A lysine on an exposed loop, with a proline before it and an aspartate after it, stands out in the site described here. Its long, positively charged side chain lies among acidic neighbours, beside helices that offer both greasy and polar surface. The target is a WLM domain-containing protein; the family is named for its resemblance to the yeast protease Wss1. The binder is a nanobody. Every structure and every binding effect below was computed, and none was measured in a laboratory.

Target sequence: MNIRYEGRELQVVFEGRTNRSRPRSVRNEPLQTRLRQALGRVAPNVEAYEVVVSAWLPGDHPPGHQGGYCQYSNRTLHLEDVDDPKDAIVWNRLIETALHEMAHLIHGPSNDPHGHTWIHICARLLAIAHQNQVYNYQLAQQHDMAGSDAYRSHLMEQVETLVSDTSLPTITNQMI

Starting nanobody: EVQLVESGGGLVQAGGSLRLSCVASGITISDYSLAWYRQPPGNERDWVATIYDSSTYYADSVKGRFTVSRDNAKNTLYLQMNSLEPEDTATYYCWDNYDFIWGQGTLVTVSS

Predicted structure:
């Protein structure tokens, strides 16, 4: 459930729906640190965001869902902890989720949160991440994420276009 | 300090084969996802293959022709390249995603 107030949007998830963060969530500090380092290769101003990786209790997210949400009020990315972040598939999904939520924070609250504007922002983040070996879009296309939403095919087409278009001068976070 | 050293590149005729090696130090390669990338002349680096645990993954352009493997006792990553084509001409790099470390690269030239 998305809560919207004066152009701000919070995602809430309960057991199939988004919930707000819990004050006693167990955090994975080493993974948070590594993830911030990786995101810093994509967005040089990553220090303006908070990145939280924590174990989620039952009902904190829909079964089989993406494992992330954002808080606009404090520019925070919330990511569900993962068992094996050294696995390239697991890492790729974690990065895609992180950049998905960062794209929401950049885009701001919207009546169409996965529309054209968000897709453009997210695709640029993923393309930059790919070019810096933080993310692998080819691996992502070969291995569908469980519960993929309809917008994801459009997102991946935009990523492929951006990565393949040699006429663009650069793909950097300055263009976002 | 983590280091990756590639070797085995060279000049080969189209249809030929080469095996590249990447010797790692400062990490135990069995604990990590390791990858091969290649950079064709004047182009960006392209993903080739990834290995983690018992799983291997390949770019569509090399699937069925290239095989990534490792020898944990030698702490060495391999890329067996068969049925080479002129489009495979590139500098090949070993990549450690955990530490964000590249090797120095090894040049493969495939002549027609």
């Amino acid at each position: 459930m998305n809560i919207r107030y004066e152009g701000r949007e919070l995602q809430v998830v309960f057991e199939g729906r988004t919930n707000r963060s819990r004050p006693r969530s167990v955090r994975n500090e080493p993974l948070q640190t590594r993830l911030r380092q990786a995101l810093g290769r994509v967005a040089p101003n990553v220090e303006a965001y908070e990145v939280v990786v924590s174990a989620w209790l039952p009902g904190d997210h829909p079964p089989g869902h993406q494992g992330g949400y954002c808080q606009y009020s404090n520019r925070t990315l919330h990511l569900e902890d993962v068992d094996d972040p050294k696995d390239a598939i697991v890492w790729n999904r974690l990065i895609e989720t992180a950049l998905h939520e960062m794209a929401h924070l950049i885009h701001g609250p919207s009546n169409d949160p996965h529309g054209h504007t968000w897709i453009h922002i997210c695709a640029r983040l993923l393309a930059i991440a790919h070019q810096n070996q933080v993310y692998n879009y080819q691996l992502a296309q070969q291995h569908d994420m469980a519960g993929s939403d309809a917008y994801r095919s459009h997102l991946m087409e935009q990523v492929e276009t951006l990565v393949s278009d040699t006429s663009l001068p650069t793909i950097t976070n300055q263009m976002i | 300090e983590v280091q990756l050293v590639e070797s085995g590149g060279g000049l080969v005729q189209a249809g030929g084969s080469l095996r590249l090696s990447c010797v790692a130090s400062g990490i135990t390669i069995s604990d990590y996802s390791l990858a091969w990338y290649r950079q064709p002349p004047g182009n960006e680096r392209d993903w080739v293959a990834t290995i983690y645990d018992s799983s291997t993954y390949y770019a569509d352009s090399v699937k069925g022709r290239f095989t990534v493997s490792r020898d944990n006792a030698k702490n060495t990553l391999y890329l067996q390249m068969n049925s080479l084509e002129p489009e495979d001409t590139a500098t090949y790099y070993c990549w450690d995603n955990y530490d964000f470390i590249w090797g120095q690269g090894t040049l493969v030239t495939v002549s027609s």

Residues are numbered sequentially along each chain, so the nanobody numbers do not follow an antibody scheme. The lysine is Lys86 of the target. In the starting model, Tyr52 in the binder's CDR2 packed against target residues Asp84, Lys86 and Asp87 and hydrogen-bonded to Asp84, while Tyr98 in CDR3 lay against Arg34 and Lys86. Tyr57, also in CDR2, sat on Ile89, Leu139 and His143. Phe100 in CDR3 reached Gln37, Ala38 and Arg41. Around the target's Gln133 gathered the binder's Tyr37, Trp95 and Trp102, and Trp47 covered Asn136, Gln138 and Leu139. Asp60 and the backbone of Tyr58 each hydrogen-bonded to Gln142. Each round below started from the best design so far.

The first round made the substitution Tyr98Val in CDR3, where the tyrosine had packed on Arg34 and Lys86 of the target. Predicted affinity was about the same, and the starting design remained the best so far. Val98 still touched Lys86 but no longer reached Arg34, while the binder's Phe100 gained contact with Trp91. That new contact may have offset the loss of aromatic surface.

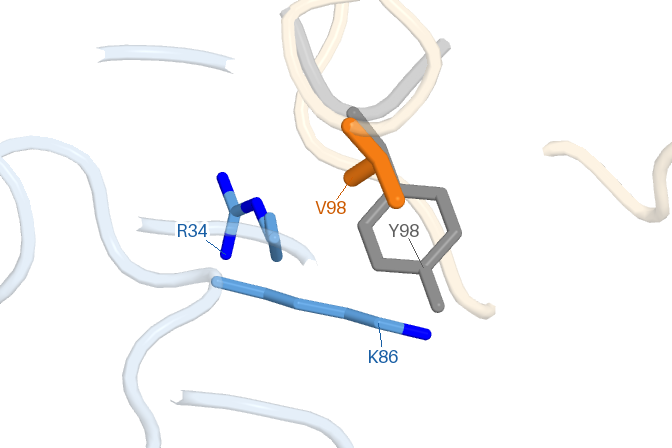
Close-up of Tyr98Val, with the old side chain in gray, the new one in orange and target residues Arg34 and Lys86 in blue. Only one of the repeated predictions is pictured each time, with dashes for its possible hydrogen bonds; the discussion ignores those that don't recur across predictions.

Next came Trp95Leu, at the base of CDR3, where the tryptophan had packed on the target's Gln133. The variant was predicted to bind more weakly, and it was not carried forward. Leu95 still lay against Gln133, and Phe100 exchanged its contact with Gln37 for one with Val134. Leucine's smaller, non-aromatic surface may have covered Gln133 less well.

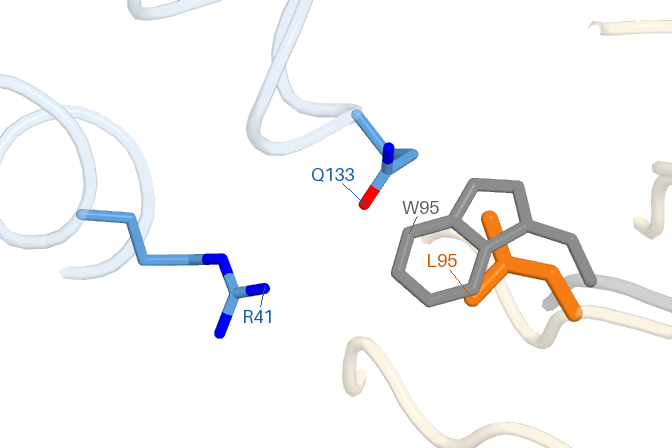
Close-up of Trp95Leu, with target residues Arg41 and Gln133.

The third round turned to CDR2 with Tyr57Val, replacing the tyrosine that rested on Ile89, Leu139 and His143. Predicted affinity was lower, so the starting design stayed in place. The model did not settle on a reliable placement for this variant, and its new contacts cannot be read. Valine is much smaller than tyrosine, which probably left this patch of the target poorly filled.

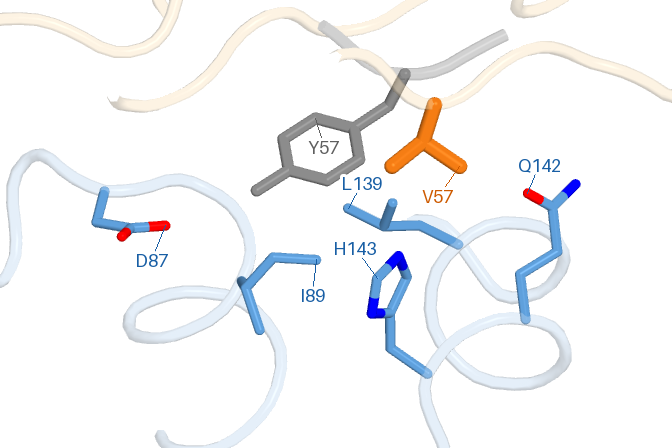
Close-up of Tyr57Val, with target residues Asp87, Ile89, Leu139, Gln142 and His143.

The same tyrosine was then replaced by a larger aliphatic residue, Tyr57Leu. This variant too was predicted to bind more weakly than the best design so far, and it was set aside. Leu57 kept Leu139 and His143 but lost Ile89. Around it, Tyr32 and Ser33 of the binder gained contacts with Lys86 and Asp87, while Tyr52 let go of Asp84 and Lys86 and Asp60 lost its hydrogen bond to Gln142. Leucine is greasy but lacks the broad ring, which suggests that hydrophobic character alone was not enough here.

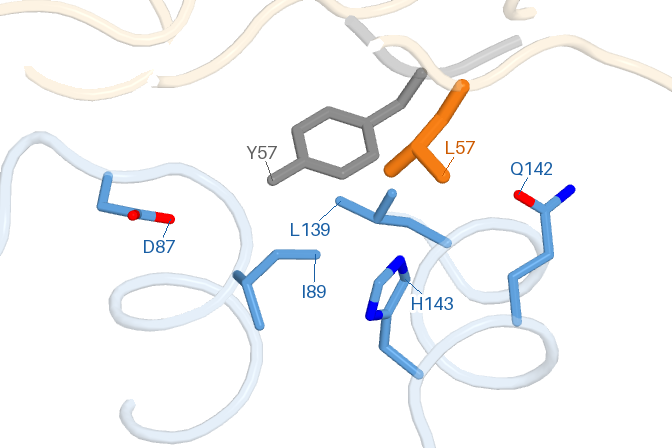
Close-up of Tyr57Leu, with target residues Asp87, Ile89, Leu139, Gln142 and His143.

One position along, the substitution was Tyr58Arg. Tyr58 had met the target through its backbone, which hydrogen-bonded to Gln142. The computed affinity hardly moved, and the starting design was retained. Arg58 kept the same backbone hydrogen bond; elsewhere Ser33 gained a backbone-to-backbone bond with Lys86, and Phe100 lost Gln37. Since the contact at this position does not come from the side chain, a change of side chain would be expected to matter little.

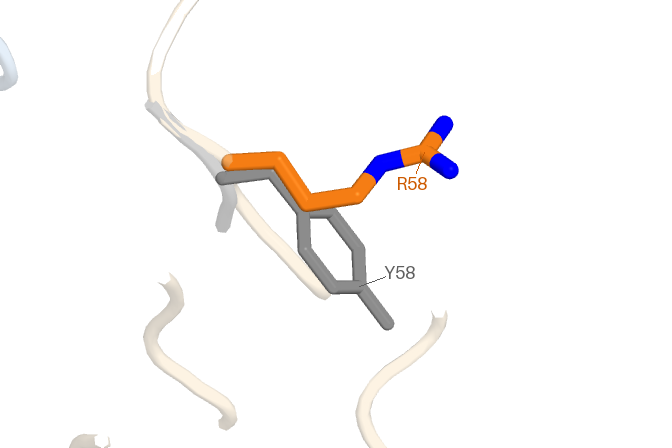
Close-up of Tyr58Arg, where no target residue lies close enough to be drawn.

The sixth round moved to CDR1 with Tyr32Glu. Tyr32 had made no steady contact with the target, though it sat near Lys86. Predicted affinity was higher, and Tyr32Glu was carried forward into the best design so far. Glu32 formed a salt bridge with Lys86, and the backbone of the neighbouring Asp31 hydrogen-bonded to the same lysine, while Phe100 again lost Gln37. The likely reason is charge: a negative side chain now faced a positive one.

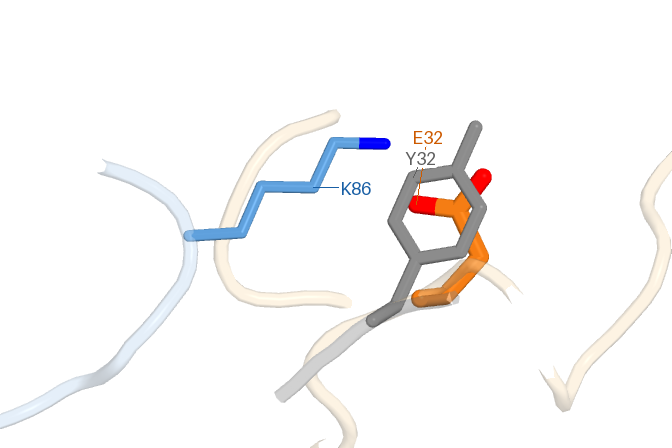
Close-up of Tyr32Glu, with target residue Lys86.

Asp31 itself was the next site, with Asp31Arg. In the new best design this aspartate touched the target through its backbone, by the hydrogen bond to Lys86. The variant was predicted to bind far more weakly, and Asp31 was kept. No dependable arrangement of the complex emerged, so there are no new contacts to interpret. Replacing a negative charge with a positive one close to Lys86 may have introduced repulsion.

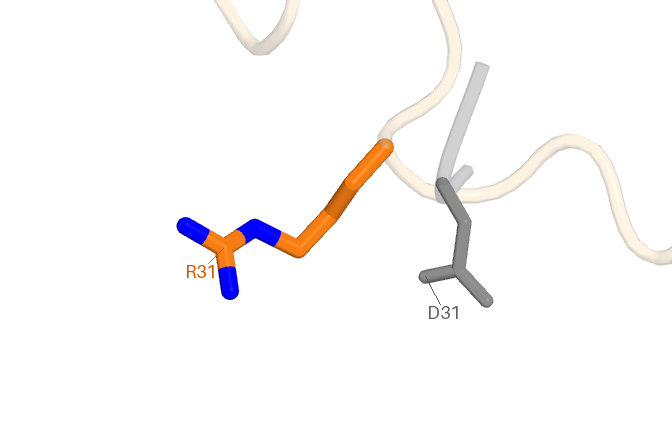
Close-up of Asp31Arg, with the variant laid onto the earlier design's pose and no target residue close enough to be drawn.

The eighth round made the CDR2 substitution Tyr52Pro. The tyrosine had hydrogen-bonded to Asp84 and packed on Asp84, Lys86 and Asp87. Predicted affinity fell sharply, and the tyrosine stayed. Pro52 touched only Ile89. Ser33 and Glu32 made some new contacts with Lys86 and Asp87, but the Asp31 backbone bond to Lys86 and the Asp60 bond to Gln142 were gone. Proline has neither the aromatic ring nor the hydroxyl of tyrosine, which plausibly accounts for the lost contacts with the acidic loop.

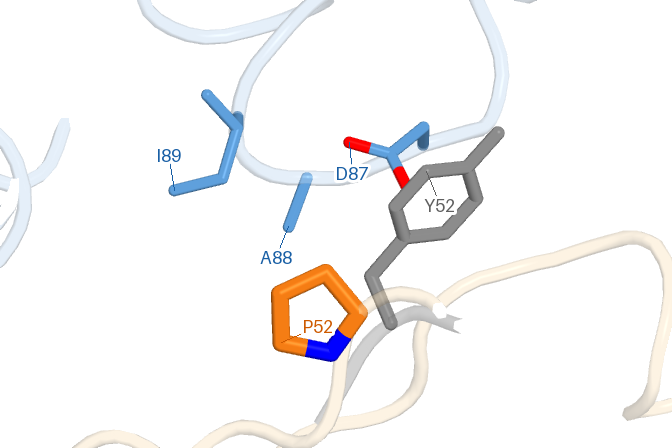
Close-up of Tyr52Pro, with the old binder laid onto the new pose and target residues Asp87, Ala88 and Ile89.

In CDR3, Tyr98Met followed. By this stage Tyr98 packed on Trp91 as well as on Arg34 and Lys86. The model gave almost no change in affinity, and the best design so far was left as it was. Met98 held on to Arg34 and Lys86 but not Trp91. Methionine's long, flexible, nonpolar side chain appears able to stand in for much of the tyrosine's surface.

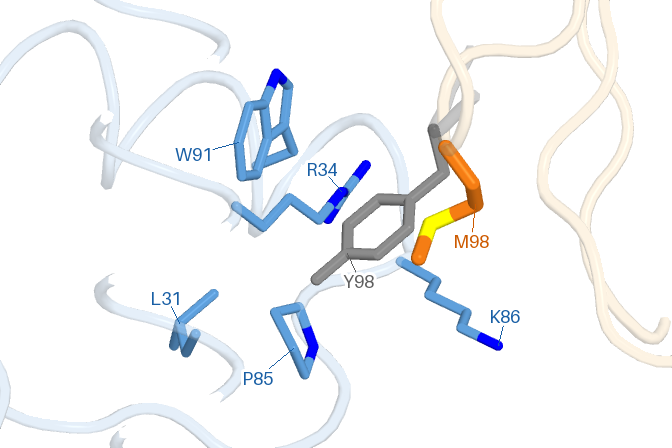
Close-up of Tyr98Met, with target residues Leu31, Arg34, Pro85, Lys86 and Trp91.

Tyr52 was then changed to a charged residue, Tyr52Arg, with the same contacts at stake as before: the hydrogen bond to Asp84 and the packing on Asp84, Lys86 and Asp87. The result was a much lower predicted affinity, and the substitution was dropped. Arg52 did form a salt bridge with Asp87 and packed on Ile89, but contact with Asp84 and Lys86 disappeared. Ser33 shifted toward Ala88, and Tyr57 lost Ile89. A second positive charge beside Lys86 was probably unfavourable, whatever the salt bridge contributed.

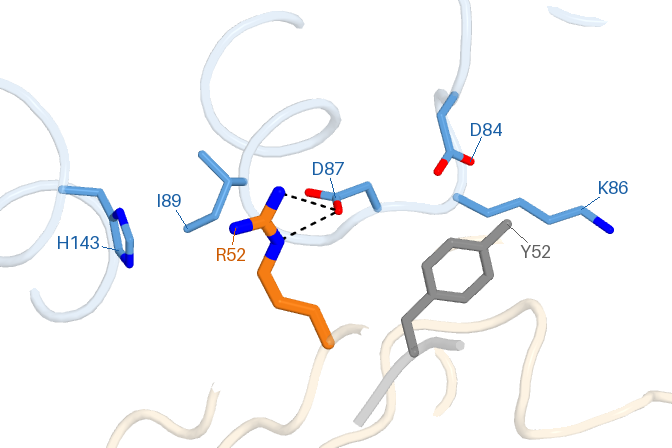
Close-up of Tyr52Arg, with target residues Asp84, Lys86, Asp87, Ile89 and His143.

The eleventh round made the substitution Tyr57Asn. In the best design so far, Tyr57 packed on Ala88, Ile89, Leu139 and His143 and hydrogen-bonded to Asp87. Asn57 was predicted to bind far more weakly, and Tyr57 remained. The complex could not be placed with any certainty, leaving no contacts to compare. A small polar side chain is a poor match for a largely hydrophobic patch, which may be why.

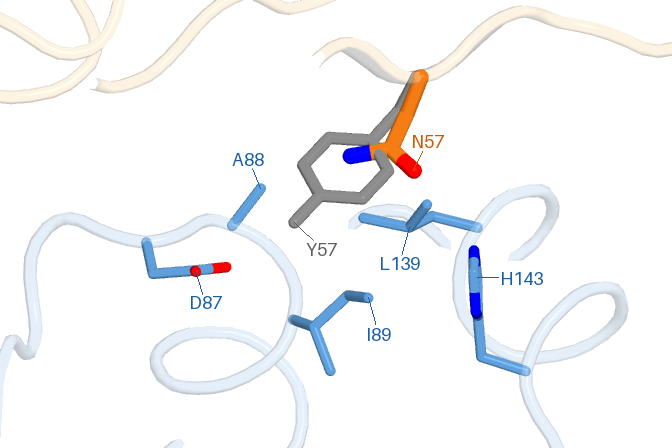
Close-up of Tyr57Asn, with the variant laid onto the earlier design's pose and target residues Asp87, Ala88, Ile89, Leu139 and His143.

Phe100, near the end of CDR3, was replaced next, by Phe100Ser. The phenylalanine had packed on Ala38 and Arg41 of a target helix. Predicted affinity was far lower, and the phenylalanine was kept. Ser100 hydrogen-bonded to Arg34 and Arg41, but the packing was lost. Those polar contacts apparently did not make up for the missing aromatic surface.

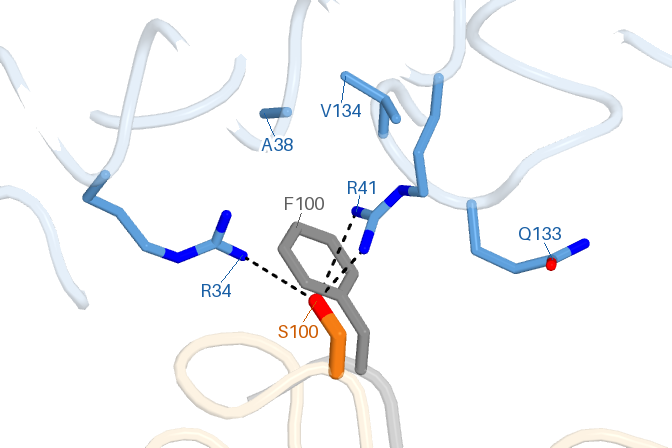
Close-up of Phe100Ser, with target residues Arg34, Ala38, Arg41, Gln133 and Val134.

Round thirteen introduced Asn97Leu, in the middle of CDR3, where the asparagine had made no steady contact with the target. The variant was predicted to bind more tightly, and Asn97Leu joined Tyr32Glu in the best design so far. Leu97 packed on Ala88 and Trp91. Ser33 gained a hydrogen bond to the backbone of Ala88, Trp47 reached Gln142 and Phe100 reached Arg34, though the Asp31 backbone bond to Lys86 was lost. A nonpolar side chain probably suited this nonpolar spot better than asparagine did.

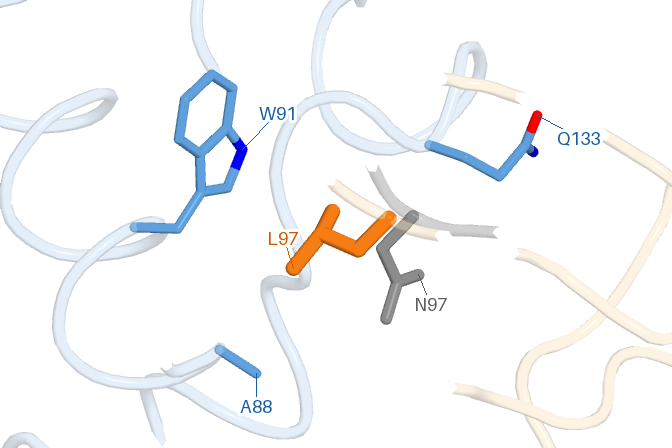
Close-up of Asn97Leu, with target residues Ala88, Trp91 and Gln133.

Phe100 was then changed to the other phenyl-bearing residue, Phe100Tyr. At this point it packed on Arg34, Ala38, Arg41, Trp91 and Val134. Predicted affinity held level, so the phenylalanine was retained. Tyr100 packed only on Arg41, but its side chain hydrogen-bonded to the backbone of Asn132. That new bond may have balanced the reduced packing.

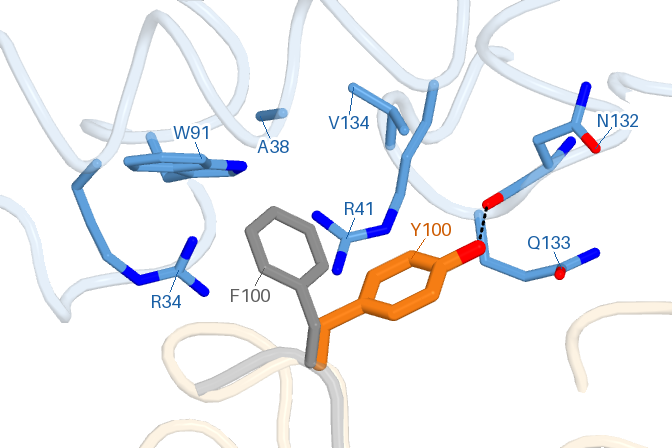
Close-up of Phe100Tyr, with target residues Arg34, Ala38, Arg41, Trp91, Asn132, Gln133 and Val134.

The fifteenth round returned to the base of CDR3 with Trp95His, the tryptophan still packing on Gln133. Predicted affinity rose, and Trp95His was carried forward with the two earlier substitutions. His95 made only marginal contact with Gln133. Arg45 of the binder now packed there, and Tyr98 gained Leu31, while Leu97 lost Trp91 and Phe100 lost Arg34 and Ala38. These contacts do not clearly explain the gain.

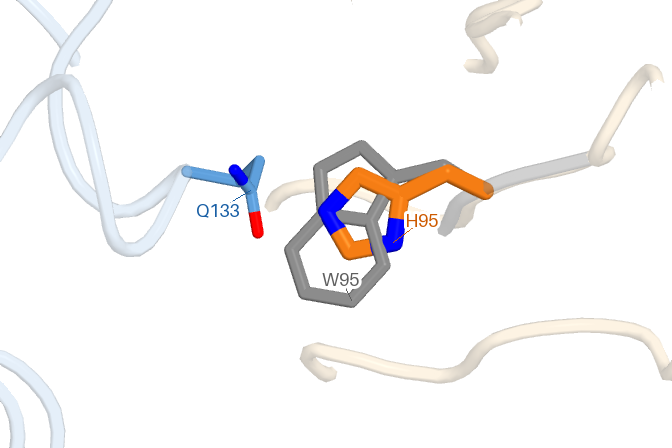
Close-up of Trp95His, with target residue Gln133.

At position 52 the substitution was now Tyr52Phe, which removes only the hydroxyl. Tyr52 still hydrogen-bonded to Asp84 and packed on Asp84, Lys86 and Asp87. The variant was predicted to bind more weakly, and the tyrosine stayed. Phe52 kept Lys86 and Asp87 but lost Asp84 altogether, and the backbone of Tyr98 lost its hydrogen bond to Arg34. The missing hydroxyl, and with it the bond to Asp84, is the likeliest cause.

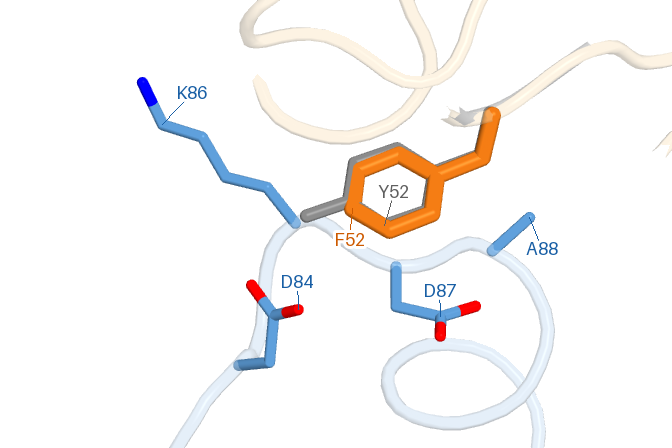
Close-up of Tyr52Phe, with target residues Asp84, Lys86, Asp87 and Ala88.

Asp99Pro came next, in CDR3, where the aspartate formed a salt bridge with the target's Arg34. Predicted affinity dropped by a large margin, and Asp99 was kept. Pro99 hardly met Arg34. Leu97 regained Trp91, but Ser33 lost Ala88 and Arg45 lost Gln133. Loss of the negative charge opposite Arg34 is a plausible main reason.

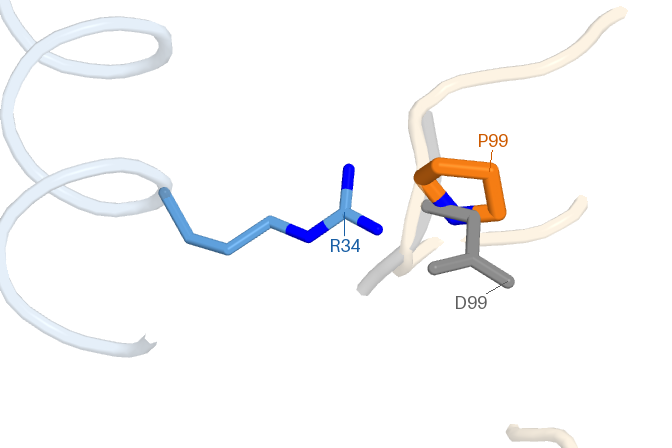
Close-up of Asp99Pro, with target residue Arg34.

Phe100Tyr was made once more, now in the design carrying His95, where Phe100 packed on Arg41 and Val134. As before, the predicted affinity was about the same, and Phe100 stayed. Tyr100 kept Arg41, lost Val134 and hydrogen-bonded through its side chain to the backbone of Asn132. Again, a polar contact seems to have offset some lost packing.

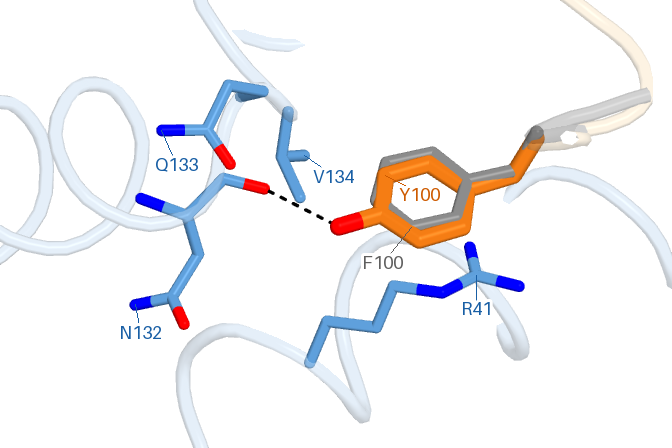
Close-up of Phe100Tyr in the design carrying His95, with target residues Arg41, Asn132, Gln133 and Val134.

The best design overall was therefore the one reached with Trp95His, which carries Tyr32Glu/Asn97Leu/Trp95His. It is predicted to bind far more tightly than the starting nanobody, and its modelled interface is confident.

Final nanobody: EVQLVESGGGLVQAGGSLRLSCVASGITISDESLAWYRQPPGNERDWVATIYDSSTYYADSVKGRFTVSRDNAKNTLYLQMNSLEPEDTATYYCHDLYDFIWGQGTLVTVSS

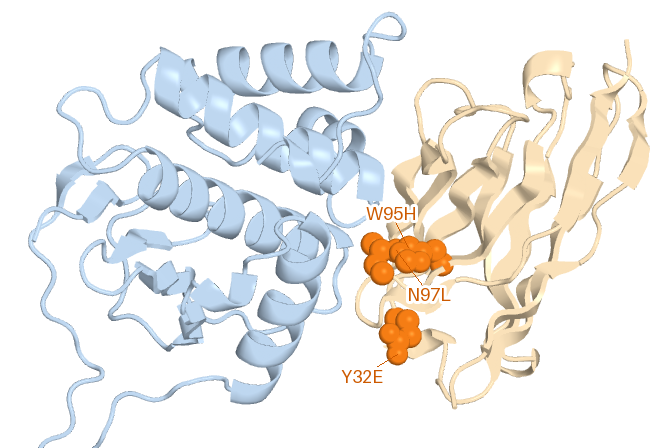
The whole final complex, with the target in pale blue, the binder in pale orange and the side chains that differ from the start as orange spheres.

Taken together, the predictions favor a binder that answers the charges around Lys86 and Arg34 and lays aromatic or greasy side chains on the surfaces between and beside them. Near Lys86, a negative side chain at position 32 was favored, and arginine at position 31 was strongly disfavored. Position 52 needs tyrosine: phenylalanine lost the bond to Asp84 at a plain predicted cost, and proline and arginine did far worse, the arginine despite its salt bridge with Asp87. Position 99 calls for the aspartate that pairs with Arg34, although proline was the only alternative tried.

Position 57 also wants tyrosine, to cover Ile89, Leu139 and His143. Valine and leucine were both predicted to be worse and asparagine far worse, so neither grease nor polarity alone sufficed. Position 100 wants an aromatic ring, with phenylalanine and tyrosine about equal and serine strongly disfavored. At position 97, leucine was favored over asparagine, beside Ala88 and Trp91.

Other positions were more forgiving or less clear. Position 98 accepted valine or methionine in place of tyrosine with little predicted change, and arginine at position 58 was tolerated because the contact there comes from the backbone. At position 95, histidine was favored over tryptophan and leucine was not, but the two were tried in different designs and the contacts do not show why. What the predictions advise against is added positive charge beside Lys86, and small or polar replacements for the aromatic residues at positions 57 and 100.